The starting design is a nanobody directed at an EF-hand domain-containing protein from Trametes, possibly a single domain of it.

Target: MSFYLKHRNFKVMASIFKISTGDRHSIRWEDFVHTMSALGFRYSTNKGSQRTFKPRRSELKPNFRCHEERQLDAYRQDVIAPKLTAHFGWTASSFKLKQ

Starting binder: QVQLQESGGGLVQAGGSLRLSCAGSGRTLSNQLSAWFRQAPGKEREFVSSIHWYGGYRVYRDSVKGRFTIARDNAANAVYLQMNSLKPEDTAVYYCAAAHLTSEDIYWGQGTQVTVSS

Predicted complex (target, then binder):
């Protein structure tokens, strides 16, 4: 299954999953949240720095949780990528630029 | 912290079967996302399968669907990967991984070698 994303959101996932050479860049938290919303997630703030992404049709899927950081650097992306893959089966091939 | 120990790897002929085990210590695996990844020489680590906490919602890489089955045994605090109809392209080091509900960390085992001969 593929997601077709507008450029802004595609750049976020392209960085996380290293879709092409040179796609890796620091990601602002707000852009990550915006992208997850475009992928069909509701965002909520919980205690402390914990944040929850709930699939809108969520009865069969667990929430994805992570801690908010102002910027997601390369290290955080290397941690987040396998978590997203394990949660949802997403890979580099899951995301395509919407024309 | 959870400690993860893989076992069950080895050498097997194409078409054969293996069952990998991932034993958890320190914390139970039943309330965590558990997953298998694999890495062949010269390639990037790739996702194989995962099992979600409690309900057991399962995810599989397309190339292993119908051949591999992930399962949890709460009494043993372990996760298993049953691998049937093995192919030479399944040859890799297989890693167990776990992610806690509230932690941003992902924890990795040391890996177990699976070699499928033609």
């Amino acid at each position: 299954m593929s997601f077709y994303l507008k450029h802004r959101n595609f750049k976020v996932m392209a960085s996380i999953f290293k879709i092409s050479t040179g796609d890796r860049h620091s990601i602002r938290w707000e852009d990550f949240v915006h992208t997850m919303s475009a992928l069909g997630f509701r965002y909520s703030t919980n205690k402390g720095s914990q944040r929850t992404f709930k699939p809108r049709r969520s009865e069969l899927k667990p929430n994805f949780r992570c801690h908010e950081e102002r910027q997601l650097d390369a290290y955080r992306q290397d941690v987040i990528a396998p978590k997203l893959t394990a949660h949802f089966g997403w890979t580099a091939s899951s995301f395509k630029l919407k024309q | 912290q959870v400690q993860l120990q893989e076992s069950g790897g080895g050498l097997v002929q194409a078409g054969g079967s293996l069952r990998l085990s991932c034993a958890g210590s320190g914390r139970t695996l039943s309330n965590q996302l558990s997953a298998w990844f694999r890495q062949a020489p010269g390639k990037e680590r790739e996702f194989v399968s995962s099992i979600h906490w409690y309900g057991g919602y399962r995810v599989y890489r397309d190339s292993v669907k119908g051949r591999f089955t992930i399962a949890r045994d709460n009494a043993a605090n372990a996760v298993y990967l049953q691998m049937n109809s093995l192919k030479p392209e399944d040859t890799a080091v297989y890693y167990c991984a776990a992610a806690h509900l509230t932690s941003e960390d992902i924890y990795w085992g040391q890996g177990t070698q699976v070699t499928v001969s033609s």

Every structure and outcome here is computed, and none rests on a binding measurement. Numbering is sequential along each chain, with no antibody scheme.

The binder sits mainly against a helical stretch of the target, from Pro82 to His87. Framework residues Phe37, Phe47 and Trp108 and CDR1 residue Leu33 cover this surface. CDR2 extends to the target loop at Lys61 and Pro62, while CDR3 reaches target His67, Arg76 and Lys83.

## Round 1

The change p.Tyr57Asp replaces a CDR2 ring resting against target Lys61. It comes out behind the start in the prediction. No reliable pose emerges, but a short carboxylate may be a poor substitute for ring packing, even beside a lysine.

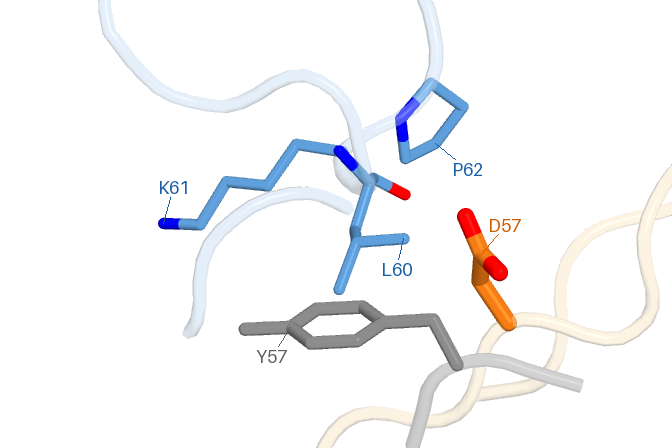
The p.Tyr57Asp site, with the old side chain gray, the new one orange, and target Leu60, Lys61 and Pro62 blue. Only one of the repeated predictions is pictured each time, with dashes for its possible hydrogen bonds; the description keeps to bonds found in a majority of the models.

## Round 2

In CDR2, p.Ser50Gln lengthens a residue that touches target Ala86 and hydrogen-bonds to its backbone. The calculation strongly disfavors it. The variant cannot be placed confidently, perhaps because glutamine needs more room than the helix leaves.

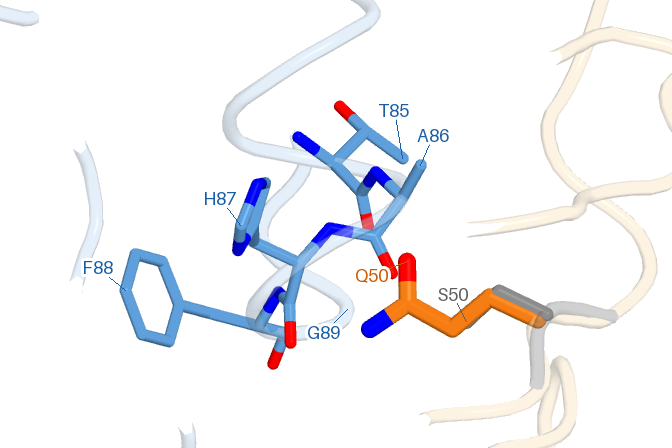
The p.Ser50Gln variant laid onto the earlier pose, beside target Thr85 to Gly89.

## Round 3

This round pairs p.Gln32Tyr, at a CDR1 position without steady contact, with p.Glu104Leu in CDR3. Glu104 touches target His67 and salt-bridges to Arg76, but lies near the like-charged Glu69. The pair ties with the start in silico and is not kept. Tyr32 stays unengaged, while Leu104 meets target Cys66 and Ile80. Target Lys83 gains a bond to the binder's His100 backbone and loses contact with Ile106, so gains and losses may cancel.

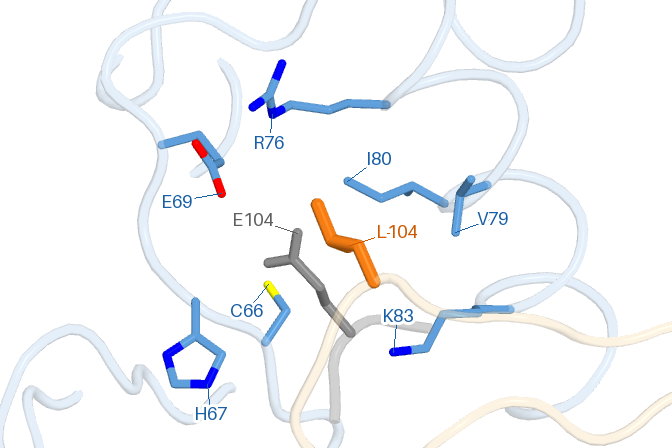
The p.Glu104Leu site among target Cys66, His67, Glu69, Arg76 and Ile80.

## Round 4

The changes are p.Leu33Arg, p.Ala35Pro and p.Tyr57Asn. Leu33 covers target Ala86 and His87, Ala35 grazes Ala86, and Tyr57 meets Lys61. The variant falls far behind in the prediction. Its placement is uncertain; a buried charge, a proline-distorted strand or the missing ring could each be responsible.

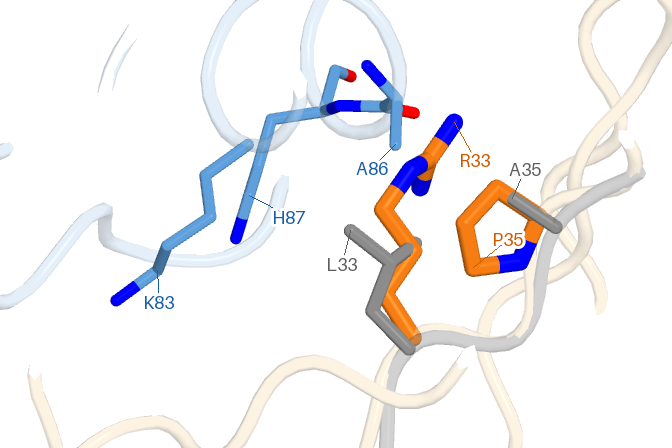
The changes p.Leu33Arg and p.Ala35Pro laid onto the earlier pose, with target Lys83, Ala86 and His87.

## Round 5

Here p.Ser34Thr and p.Leu101Asp accompany p.Glu104Leu. Ser34 has no steady partner, Leu101 brushes target Arg65, and Glu104 sits by target His67, Glu69 and Arg76. The trio outperforms the start in silico and becomes the current lead. Asp101 salt-bridges to target Arg65, and Leu104 lies against target Cys66, Glu69 and Ile80. Thr34 stays unengaged, and Ile106 loses target Lys83. The new charge pair plausibly helps, though no change is isolated.

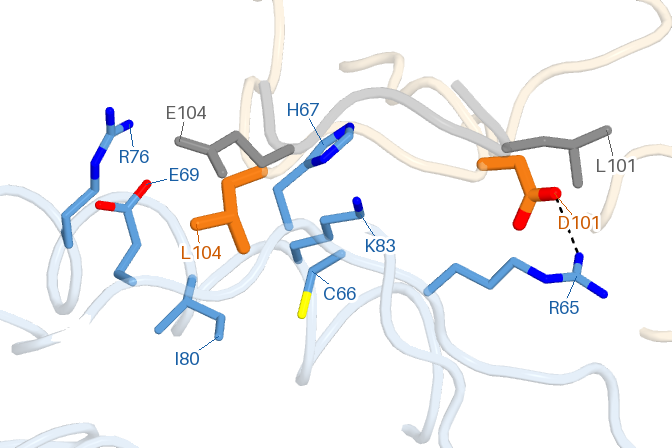
The changes p.Glu104Leu and p.Leu101Asp near target Arg65, Cys66, Glu69 and Ile80.

## Round 6

The changes p.His52Glu and p.Ile106Phe replace a histidine touching target Pro62 and His87 and an isoleucine touching target Pro82. The prediction is about level, so the current lead stays. Glu52 keeps Pro62 and hydrogen-bonds to His87, while Phe106 spreads over target Pro82, Lys83 and Ala86. Binder Ala99 and Trp108 lose their contacts, possibly offsetting these gains.

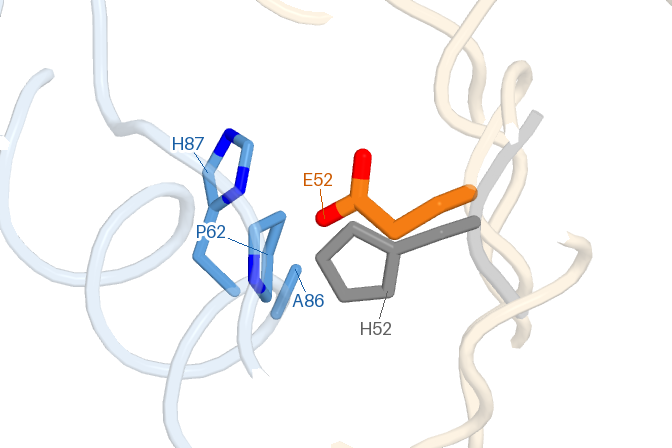
The p.His52Glu site with target Pro62, Ala86 and His87.

## Round 7

Larger aromatics enter CDR2 through p.Ser50Phe and p.Tyr57Trp. Ser50 bonds to target Ala86, and Tyr57 now covers target Lys61 and Pro62. The pair is heavily disfavored by the calculation. There is no dependable pose, and crowding at position 50 is one likely cause.

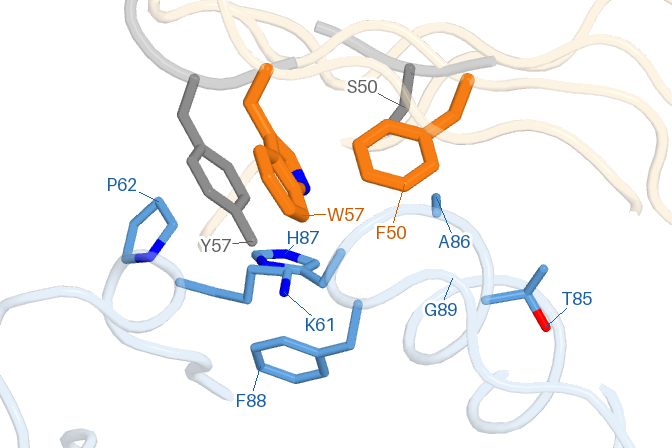
The changes p.Tyr57Trp and p.Ser50Phe with target Lys61, Pro62 and Thr85 to Gly89.

## Round 8

This variant combines p.Ser50Asp, p.Thr102Val and p.Ser103Tyr. Ser50 bonds to target Ala86, Thr102 touches target Gln50 and Arg65, and the Ser103 backbone bonds to target Lys83. It underperforms by a wide margin in silico. With no trustworthy placement, the three effects cannot be separated.

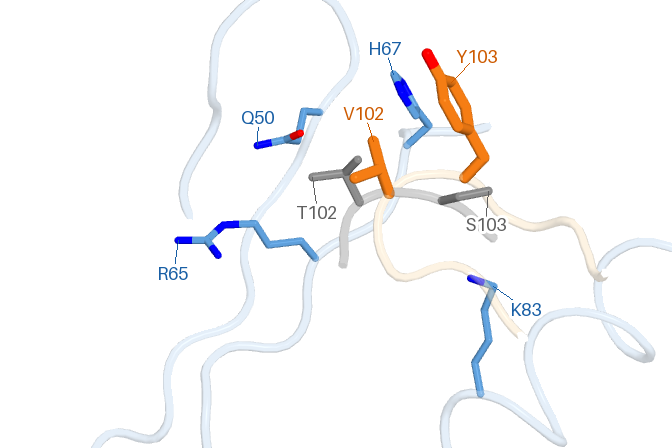
The changes p.Thr102Val and p.Ser103Tyr near target Gln50, Arg65, His67 and Lys83.

## Round 9

Alone, p.Ser50Glu replaces the serine bonded to target Ala86. The prediction puts it far behind the current lead. Again the pose is unresolved. Glutamate probably crowds the site, and its carboxylate cannot donate a hydrogen bond as a hydroxyl can.

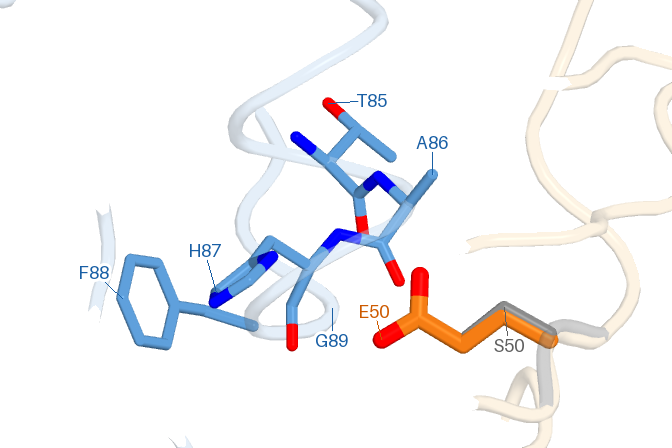
The p.Ser50Glu variant laid onto the earlier pose, beside target Thr85 to Gly89.

## Round 10

The change p.Ile106Leu shifts the branch point of a CDR3 side chain resting on target Pro82. It is favored by the calculation and joins the current lead. Leu106 reaches both Pro82 and Lys83, and binder Asp105 now touches target Val79. Leucine's shape seems to fit the helix better without adding bulk.

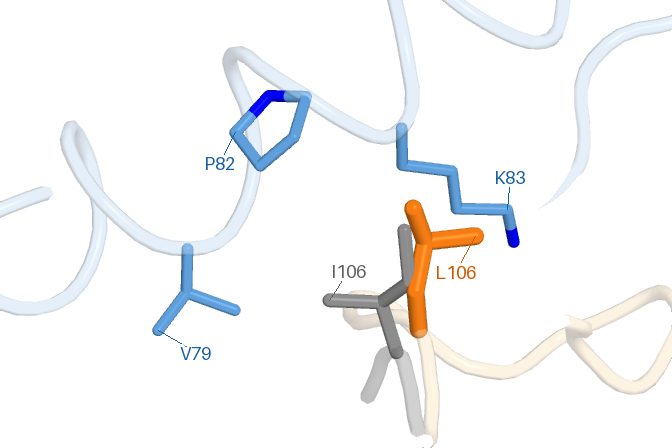
The p.Ile106Leu site against target Val79, Pro82 and Lys83.

## Round 11

Next come p.Ser50Lys, p.His52Leu and p.Leu106Tyr. Ser50 bonds to target Ala86, His52 touches target Pro62 and bonds to the His87 backbone, and Leu106 covers target Pro82 and Lys83. The combination greatly underperforms in silico. No clear pose results; lysine may be too long for position 50, though the other changes could contribute.

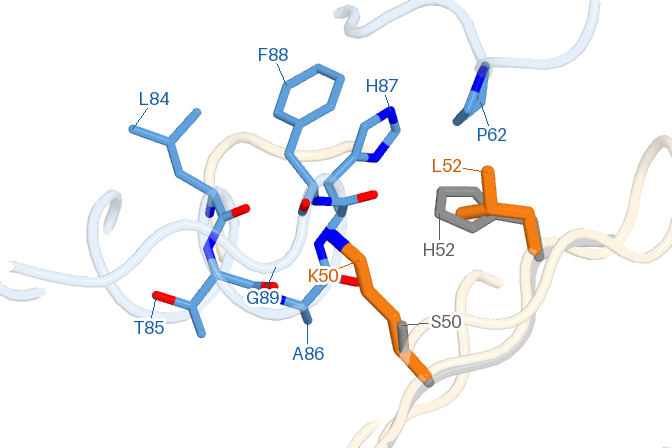
The changes p.His52Leu and p.Ser50Lys laid onto the earlier pose, near target Pro62, Ala86 and His87.

## Round 12

In CDR2, p.Tyr54Ser removes a ring with no steady target contact. The calculation shows no real preference, and the current lead stands. Serine finds no partner either, suggesting that this position contributes little.

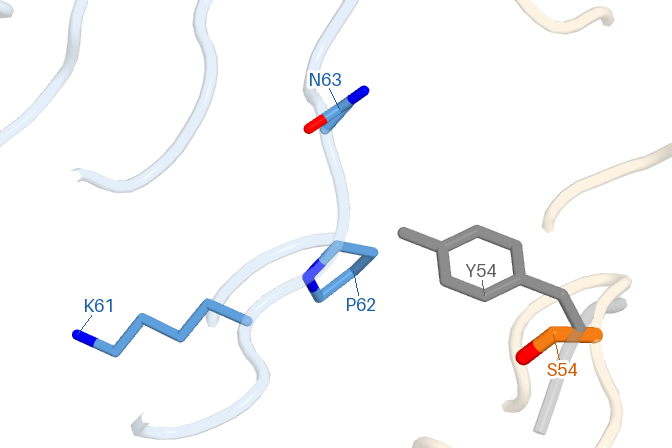
The p.Tyr54Ser site with target Lys61, Pro62 and Asn63.

## Round 13

Two residues without steady contacts are replaced through p.Gln32Glu and p.Gly55Asn. The variant comes out ahead in the prediction and becomes the current lead. Glu32 salt-bridges to target Arg65 and Lys83 and bonds to the Arg65 backbone, while Asn55 bonds to the backbone of target Leu60. Binder Asp101 trades its Arg65 bridge for a hydrogen bond to target Gln50, and the His100 and Thr102 backbones bond to target Lys83 and His67, respectively. An acid probably suits this basic patch, but Asn55 may share the credit.

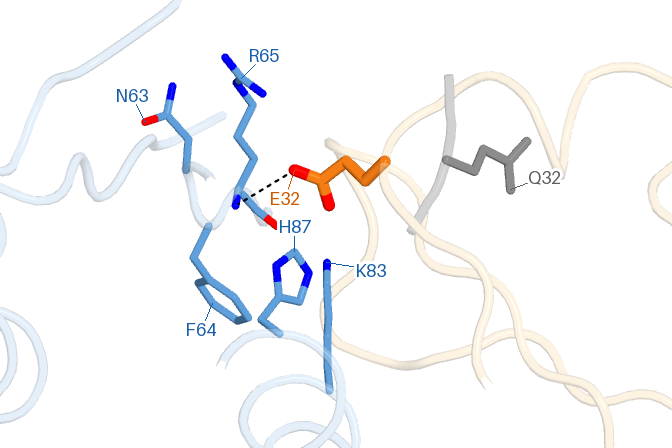
The p.Gln32Glu site, with the old binder laid onto the new pose, near target Arg65, Lys83 and His87.

## Round 14

In CDR3, p.Ser103Asp alters a residue whose backbone bonds to target Lys83, and p.Leu106Tyr one that covers target Pro82 and Lys83. The calculation strongly disfavors the pair. Those contacts persist, and Tyr106 adds a bond to the Pro82 backbone. However, Glu32 loses its Lys83 bridge and Arg65 backbone bond, and Phe37 leaves target Ala86. The binder may be shifted, though the contacts do not fully explain so large a drop.

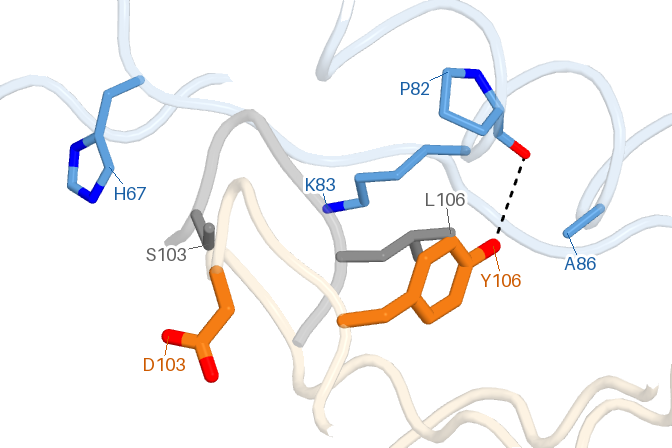
The changes p.Leu106Tyr and p.Ser103Asp with target His67, Pro82, Lys83 and Ala86.

## Round 15

The changes p.Asn31Ile and p.Arg58Lys affect CDR1 and CDR2 residues lacking steady contacts. The result is roughly even in silico, and neither is kept. Both positions remain unengaged. Binder Ala99 gains target Lys83, while Glu32 loses the same interactions as in round 14, so those losses need not be costly.

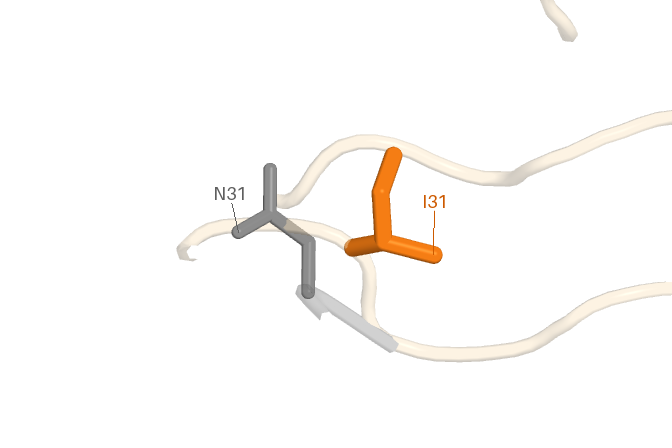
The p.Asn31Ile site, with no target residue close enough to draw.

## Round 16

The changes p.Ser50Ile and p.Ser103Thr put branched side chains in place of serines bonded to target Ala86 and Lys83, respectively. This design lands far behind in the prediction. It has no reliable pose, consistent with limited room at position 50, although Thr103 may also matter.

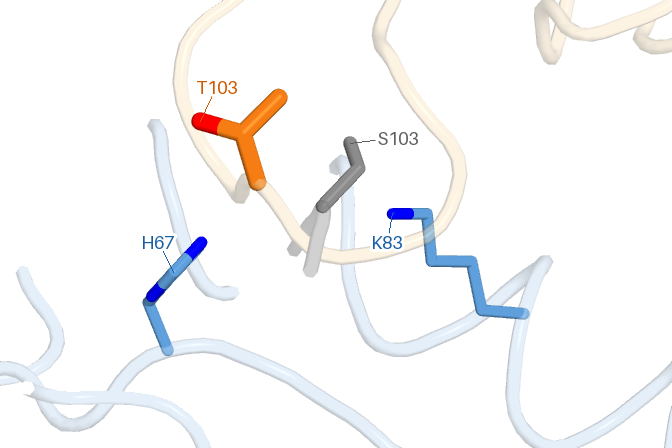
The p.Ser103Thr site beside target His67 and Lys83.

## Round 17

This round combines p.Glu32Tyr, p.Arg58Lys and p.Ser103Thr. Glu32 bridges target Arg65 and Lys83, Arg58 has no steady partner, and the Ser103 backbone bonds to Lys83. The set is sharply disfavored by the calculation. Thr103 keeps the backbone bond, but Tyr32 and Lys58 make no lasting contact. Binder Phe37 and Leu104 lose target Ala86 and Glu69, respectively, and Asp101 loses a bond to target Gln50. The missing acid is a likely cause.

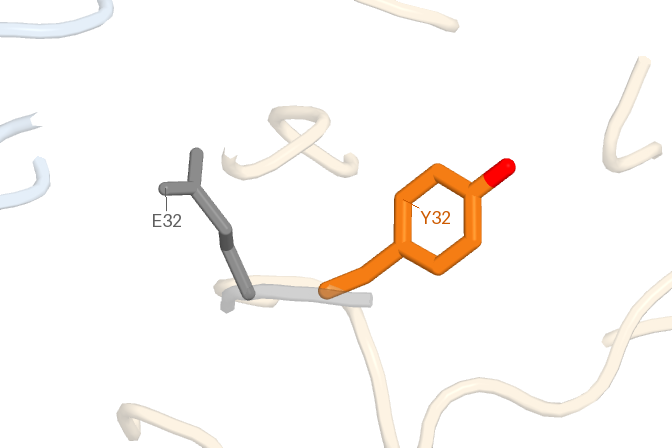
The p.Glu32Tyr site, with the old binder laid onto the new pose and no target residue within drawing range.

## Round 18

Now p.Glu32Tyr alone replaces the acid paired with target Arg65 and Lys83. It substantially underperforms the current lead in silico. Tyr32 is unengaged. Asp101 regains its Arg65 bridge but loses a bond to target Gln50, Thr102 loses its bond to target His67, and Leu104 leaves target Glu69. This change suffices for a large drop, probably because Glu32 anchors the basic patch and helps seat CDR3.

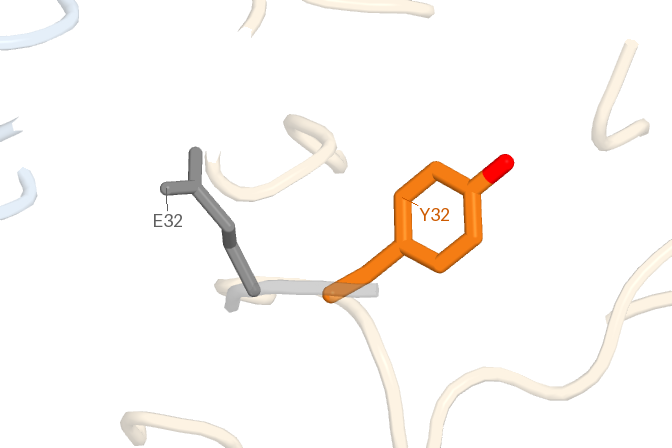
The lone p.Glu32Tyr change, with the old binder laid onto the new pose and no target residue near enough to show.

## The resulting design

The best design is that of round 13, far ahead of the start in the prediction and with a confidently modelled interface. It carries p.Gln32Glu, p.Ser34Thr, p.Gly55Asn, p.Leu101Asp, p.Glu104Leu and p.Ile106Leu.

Final binder: QVQLQESGGGLVQAGGSLRLSCAGSGRTLSNELTAWFRQAPGKEREFVSSIHWYNGYRVYRDSVKGRFTIARDNAANAVYLQMNSLKPEDTAVYYCAAAHDTSLDLYWGQGTQVTVSS

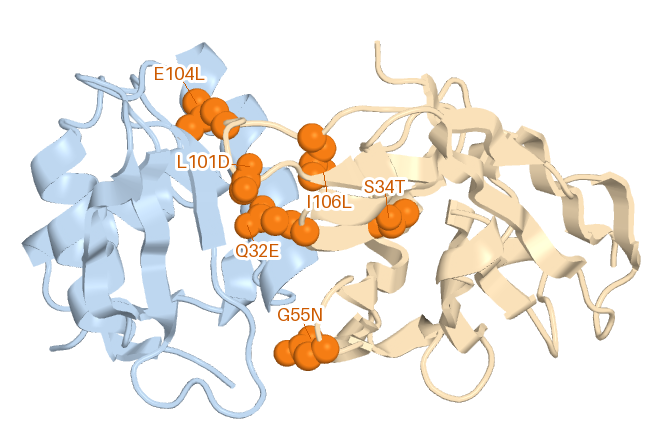
The whole final complex, with the target pale blue, the binder pale orange and side chains that differ from the start as orange spheres.

The predictions favor a binder that covers the target's Pro82 to His87 surface with nonpolar side chains: Leu33, Phe37, Phe47, Leu106 and Trp108. Leu104 extends this packing toward target Cys66 and Ile80, and the His52 and Tyr57 rings rest on the loop around target Pro62. They also favor glutamate at binder position 32, facing target Arg65 and Lys83. Binder Asn55, Asp101 and the CDR3 backbone add hydrogen bonds, though Asn55, Asp101 and Leu104 are never tested alone.

The calculations argue against tyrosine in place of Glu32, against aspartate in place of Tyr57 and, less certainly, against tyrosine at 106. Most consistently, they favor keeping the small Ser50 against target Ala86, since every variant with a larger residue there falls far behind.